# Recognition of a dUTP Diphosphatase by a Helical Minibinder

A phenylalanine set in a loop, its aromatic ring available to a partner, distinguished this site on the dUTP diphosphatase from Roseobacteraceae. A 65-residue helical minibinder was modelled against it and the surrounding strands and loops.

Target sequence: MKSVDVKVTNPRLFELGGLPKRATDGSAGYDVAACIERQVMMFPGQTHTFELGFSVAIKDPRWGLFFLPRSGLGINAGIILSNSIGLIDSDYRGGLKLSLWNRNPAGNEPFTIGPGDRVGQMLFLPIGLPALNLVEEFEDETARGTGGLGSTGIGRLTV

Starting binder: PTPEDYQELQIYFENAFEEKYEEEVGEFDPAYLYNPEFSLENDEISQDVDEEAEEFLKKLVEEKQ

This is the structural model for those sequences.
Amino acid sequence: MKSVDVKVTNPRLFELGGLPKRATDGSAGYDVAACIERQVMMFPGQTHTFELGFSVAIKDPRWGLFFLPRSGLGINAGIILSNSIGLIDSDYRGGLKLSLWNRNPAGNEPFTIGPGDRVGQMLFLPIGLPALNLVEEFEDETARGTGGLGSTGIGRLTV
Amino acid sequence: PTPEDYQELQIYFENAFEEKYEEEVGEFDPAYLYNPEFSLENDEISQDVDEEAEEFLKKLVEEKQ
């Protein structure tokens, strides 16, 4: 994908750093900022949904937009995405939002998010859209067999 | 500040938020602070209450000196 159309949904975005940017040429994601007027205090257990100030038109169903936590917020401050990962379908045109959850236990200091603070990251990934063929049995055997959940299990039907 | 001070601060914040919400919007459910669907409706109320909460914490800590 060479480009994506972006529409500004909140003009405050221009005062808060503009469109998302990659921090370096090697960055996998684009930093997204809280498009808010004043700071928001998030206490342990609370959630807050932030507008990002823009929307996108992906237009190609072979691509998806994914939101991920900012590692510093998640690891150091305990501020993570309420839905773990945001997945935006190629036909979604609404304003983009990021819901954060303060996962720290009670008695911890609240975390404050201010206007233009980087609250997450996003990236565009190609996605597979295979047809799903219902079968009764698989035709092959593998070393993993039916072993899941970190097991190297042996699912053998023959000697 | 102590973990107990932050717990008192959170109780103060949630009570102040509820009061302001009931004045400006209507009936309040505490789940509004913990349900992401309502966060956008609450931004202005949260911001007003943040300043009160910071002053409350400052006074709480000063009283222990």

All structures, and the effect of every change on binding, were computed rather than measured. Each mutant was made from and compared with the working design, the best so far. Target residues are labelled as such; all others belong to the binder.

At the start, helix 1 lay against target F43 and the target loop from G107 to P110. Helix 2 met target G45 to T47, and helix 3 reached target R38, M41 and T49.

## Y6D + Y34F + E54L

Y6D + Y34F + E54L scored far below the starting design and could not be placed reliably. It removed the Y6 ring from the target G107–P110 loop, the Y34 hydroxyl from helix 2, and the carboxylate through which E54 had hydrogen-bonded to target Q39. Any of these losses could have contributed.

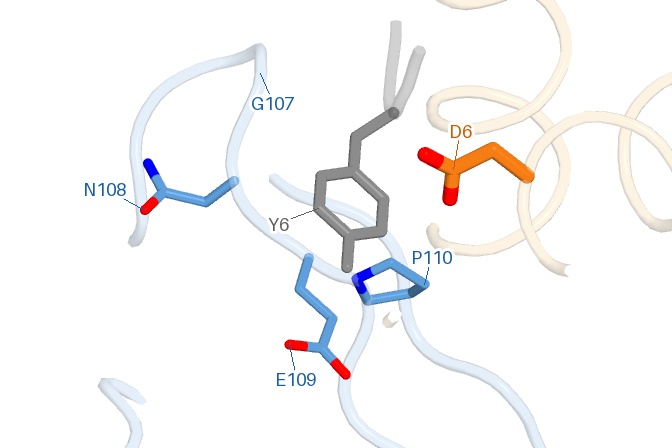
Y6D laid onto the earlier pose, with the old side chain gray, the new one orange, and target G107, N108, E109 and P110 blue. In every panel, a dashed line is a polar contact in that particular model; only those that persist from model to model count as bonds in the text.

## L9R + L33N + Y34W

Predicted binding was much weaker for L9R + L33N + Y34W, and no dependable complex emerged. L9 had rested on target F43 and P110, L33 on target Q46, and Y34 on target G45 and Q46. Polar replacements for the leucines, or the larger ring, may have spoiled that fit.

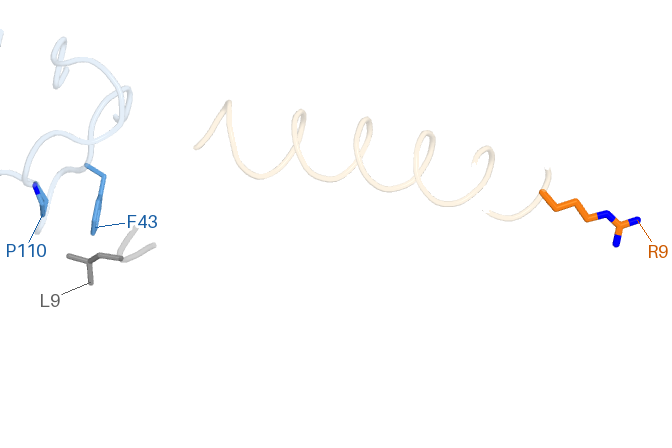
L9R overlaid on the earlier pose beside target F43 and P110.

## E44D + S46W

E44D + S46W was favored by the calculation and became the working design. Neither helix 3 position had touched the target consistently. D44 still did not, but W46 now lay against target H48. An indole offers histidine a broad packing surface, a plausible source of the gain, although neither change was tested alone.

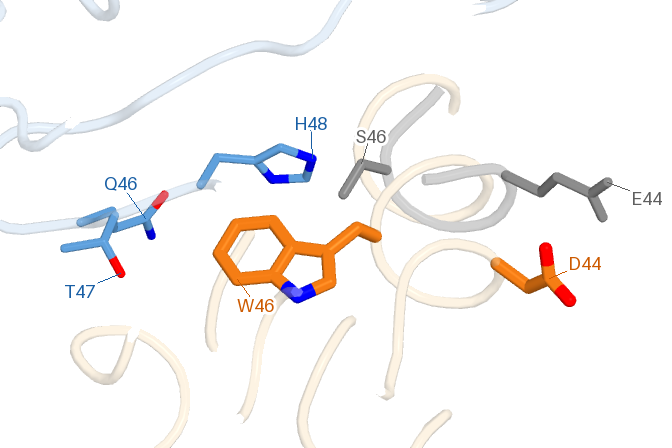
E44D + S46W with target Q46, T47 and H48.

## L40I

L40I was predicted to boost binding and was carried forward. In helix 3, leucine had packed against target T49 and K97, whereas isoleucine only grazed target H48. Meanwhile, P36 gained contact with target S82. Branching nearer the backbone may have adjusted how the helix sat, but the contacts did not clearly explain the gain.

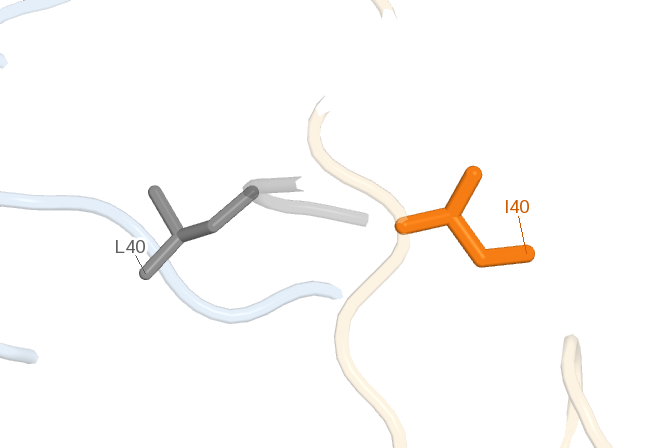
L40I, with the old binder laid onto the new pose.

## Y6W + L33I

Y6W + L33I was predicted to be very damaging. W6 retained target N108, E109 and P110 but not target G107. I33 kept a backbone hydrogen bond to target T47, yet both it and Y34 lost their packing. New contacts, including a salt bridge from E37 to target K97, apparently could not offset the altered shapes.

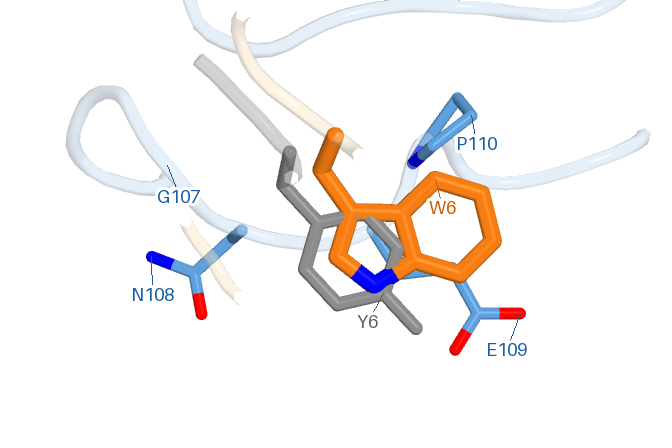
Y6W beside target G107, N108, E109 and P110.

## F13R + P36D + W46E

The calculation strongly disfavored F13R + P36D + W46E and found no convincing placement. F13 had covered target F43, P36 had met target T47 and S82, and W46 had lain on target V40 and H48. Each became charged, and the cost of stripping water from charges probably made these sites unsuitable.

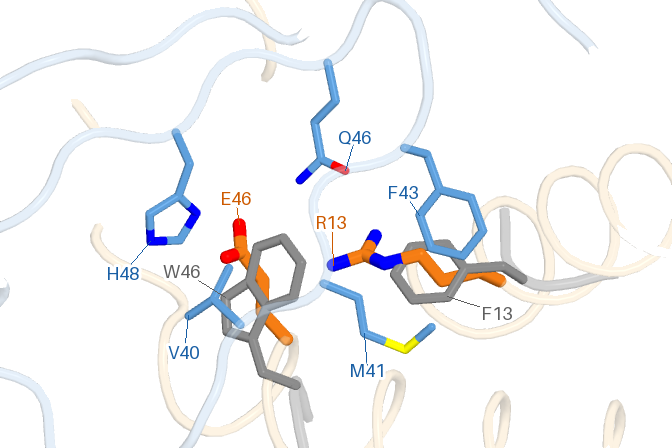
F13R + W46E with target V40, M41, F43, Q46 and H48.

## F13E + Q47Y

F13E + Q47Y scored far below the working design, with its pose unresolved. A carboxylate replaced the ring that had met target F43, while tyrosine replaced a glutamine hydrogen-bonded to target R38. Contacts on helices 1 and 3 were thus put at risk together.

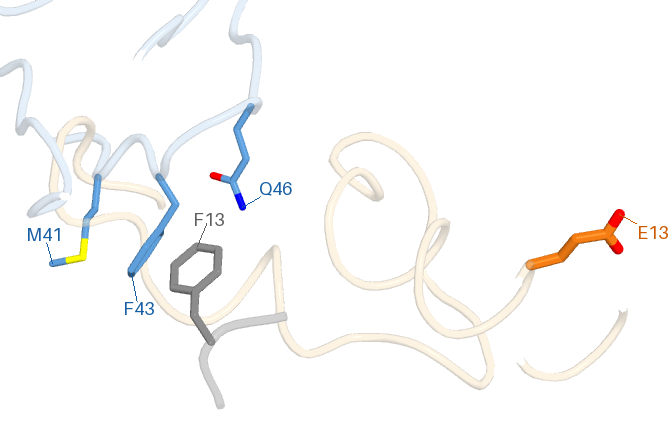
F13E overlaid on the earlier pose near target M41, F43 and Q46.

## D44W

D44W was predicted to diminish binding sharply. Neither residue held a steady target contact, so the cause was unclear. The loss of P36 packing on target S82, with new contacts from S39 and I40 to target T49, suggested an indirect shift of helix 3.

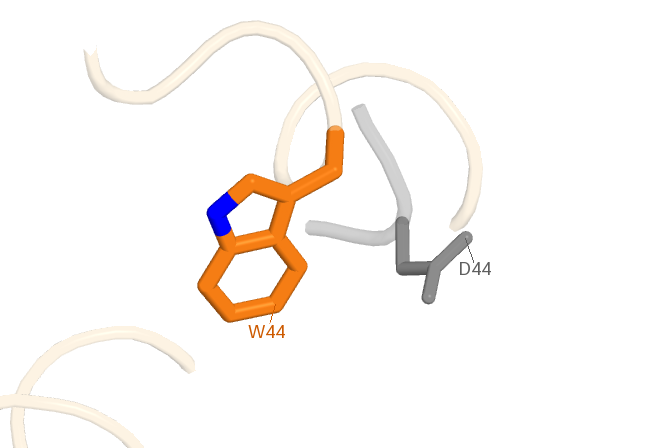
D44W, with the old binder superimposed on the new pose.

## L9F + D43Y + E54D

Predicted binding was far weaker with L9F + D43Y + E54D. F9 added target M41 to its partners, and Y43 packed against target I36 and V40 while hydrogen-bonding to the target backbone at E37 and R38. D54 remained marginal, and L33 lost its packing on target Q46. The added contacts brought no net benefit, and the change responsible was not isolated.

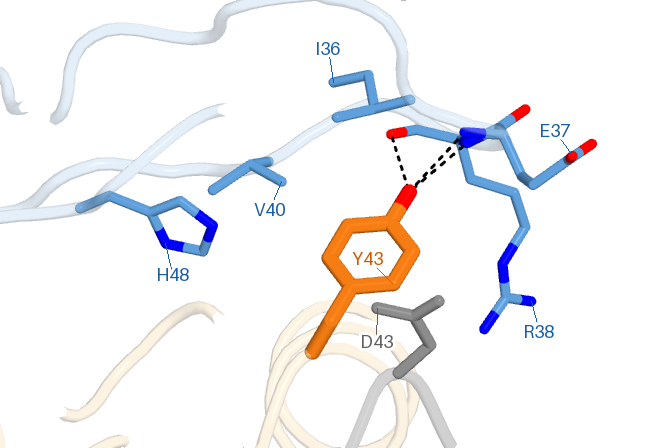
D43Y near target I36, E37, R38, V40 and H48, with the old binder laid onto the new pose.

## D43S

D43S was heavily disfavored by the calculation. Aspartate had only brushed target E37 and R38, and serine made no lasting contact. Farther away, L33 and Y34 left target Q46, and the L33 backbone bond to target T47 broke. D43 may therefore have helped orient the binder as a whole.

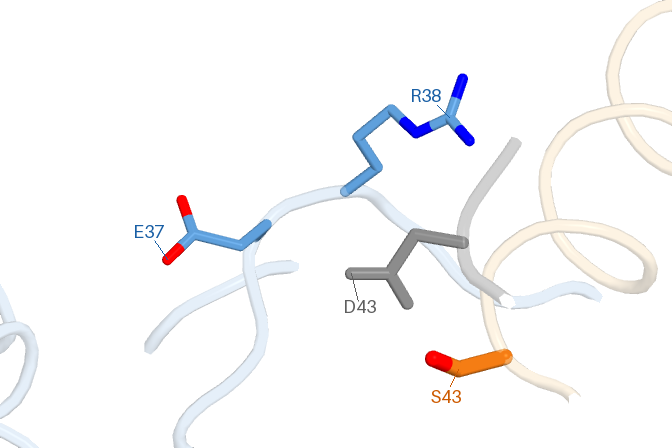
D43S beside target E37 and R38.

## D43A

D43A scored far below the working design. Alanine had no stable target partner, and L33 again lost its hold on target Q46 and T47. Since tyrosine, serine and alanine all removed a negative charge near target R38, the carboxylate itself probably mattered.

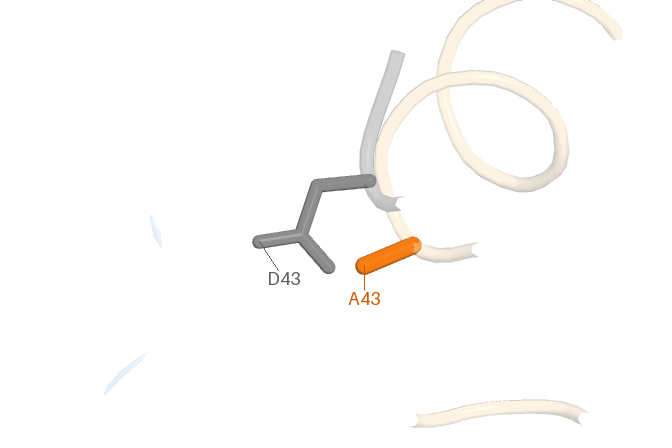
D43A, with the old binder overlaid on the new pose.

## Y6Q + L9N

Y6Q + L9N was predicted to be highly damaging and yielded no trustworthy complex. Y6 and L9 had together covered target F43 and the target loop around P110. Amides offer less nonpolar surface and were presumably poor partners for those rings.

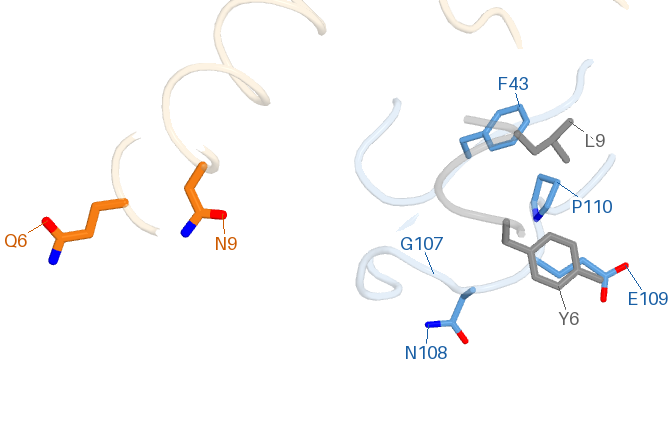
Y6Q + L9N laid onto the earlier pose beside target F43 and G107–P110.

## F13D + L33Q + Y34M

For F13D + L33Q + Y34M, predicted binding was much weaker and the pose uncertain. The mutant gave up an aromatic partner of target F43 and both helix 2 side chains that had rested on target Q46. A charge and two flexible chains likely could not reproduce that packing.

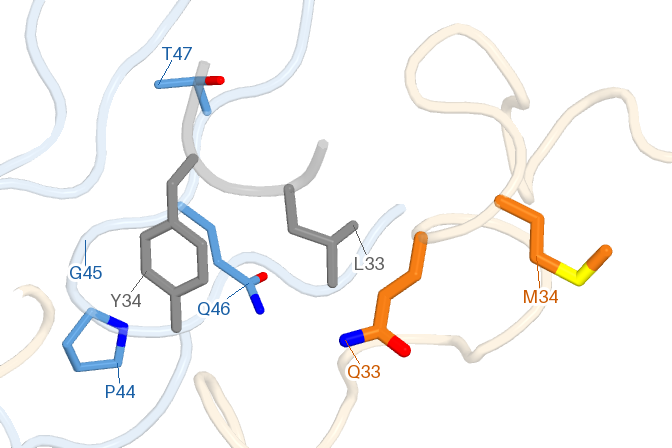
L33Q + Y34M laid onto the earlier pose beside target P44, G45, Q46 and T47.

## Q7L + Q10R + D50S

Q7L + Q10R + D50S was predicted to be advantageous and became the working design. L7 touched target G107 more lightly than glutamine had. R10 preserved both the packing on target F43 and the hydrogen bond to the target P44 backbone. Where D50 had only skimmed the surface, S50 packed against target V40 and M41 and hydrogen-bonded to the latter's backbone.

A small, neutral serine may have let helix 3 settle closer, though no change could be credited alone. Elsewhere, Y6 and Y34 gained hydrogen bonds to target E109 and T47, respectively, while E14 lost one to target Q46.

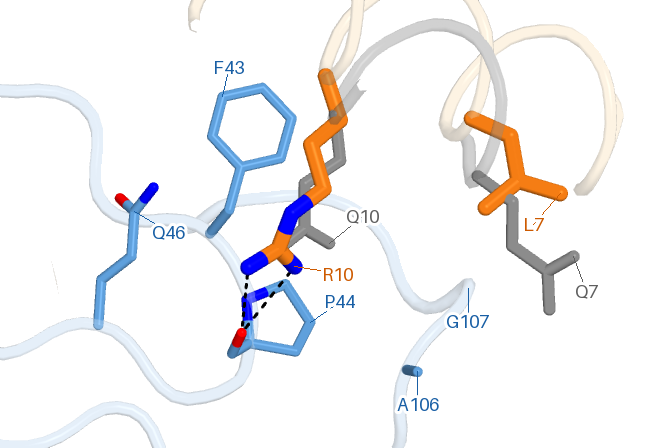
Q7L + Q10R with target F43, P44, Q46, A106 and G107.

## L33H + D48E

L33H + D48E scored far below the new working design. H33 lost leucine's contacts with target Q46 and T47, and Y34 parted from target G45 and T47. E48 kept the negative charge but not the salt bridge from D48 to target R38, suggesting that side-chain length mattered to that pairing.

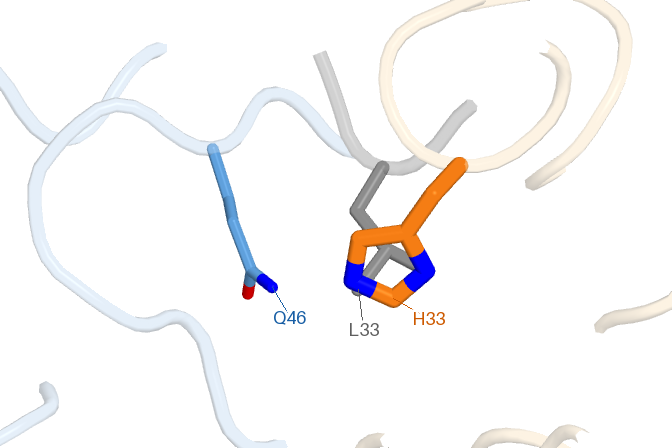
L33H beside target Q46.

## L33F + D48S + S50K

The calculation strongly disfavored L33F + D48S + S50K, leaving no reliable structure. The mutant enlarged the side chain against target Q46, removed a charge paired with target R38, and put a long cation where serine had fitted against target V40 and M41. Crowding and lost attraction were both plausible causes.

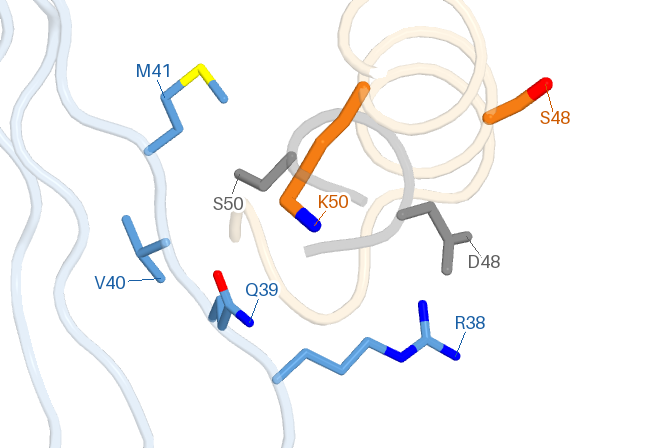
D48S + S50K with target R38, Q39, V40 and M41.

## L33N

L33N was predicted to diminish binding. Although close to leucine in size, asparagine lost the packing on target Q46 and the backbone bond to target T47, and Y34 also disengaged. Taken with the other replacements here, this suggested that leucine's particular nonpolar shape helped seat helix 2 along the target strand.

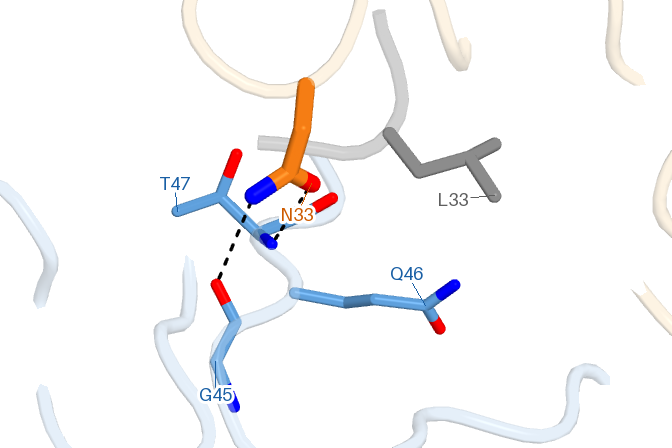
L33N beside target G45, Q46 and T47.

## D44A + E51P + E54L

Predicted binding was far weaker for D44A + E51P + E54L, which had no credible docked position. Target R38 had made a hydrogen bond with the D44 backbone and a salt bridge with E51, while E54 had packed against target M41 and hydrogen-bonded to target T112. The carboxylates were lost together, and proline may also have distorted helix 3.

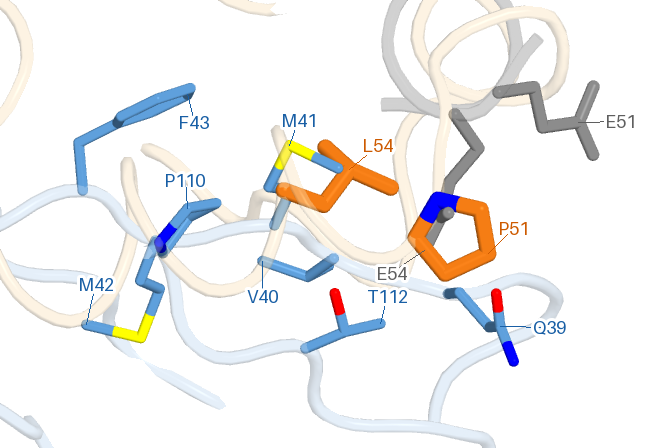
E51P + E54L laid onto the earlier pose near target Q39–F43, P110 and T112.

## E44D + S46W + L40I + Q7L + Q10R + D50S

The best design combined these retained changes. It scored far above the start, and its interface was predicted with confidence.

Final binder: PTPEDYLELRIYFENAFEEKYEEEVGEFDPAYLYNPEFSIENDDIWQDVSEEAEEFLKKLVEEKQ

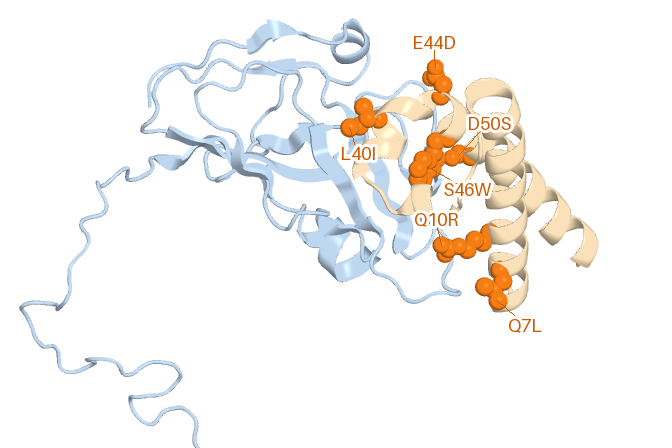
The final complex, with the target pale blue, the binder pale orange, and side chains that differ from the start as orange spheres.

## What the predictions favored

Around target F43 and P110, the predictions favored aromatic and nonpolar side chains at Y6, L9 and F13, with R10 donating a hydrogen bond to the target backbone. Along target G45–T47, they favored leucine at position 33, which together with Y34 supplied packing and backbone hydrogen bonds.

On helix 3, the favored design set a large aromatic, W46, against target V40 and H48, and a small polar residue, S50, against target M41. Isoleucine was preferred at position 40 and ultimately packed against target T49 and K97. Acidic side chains completed the interface: D48 and E51 formed salt bridges with target R38, D43 hydrogen-bonded to target H48, and E54 to target T112.

Single changes argued against serine or alanine at binder position 43, tryptophan at 44 and asparagine at 33. Combined changes argued, less specifically, against polar or charged replacements at Y6, L9 and F13, and against removing the acids facing target R38.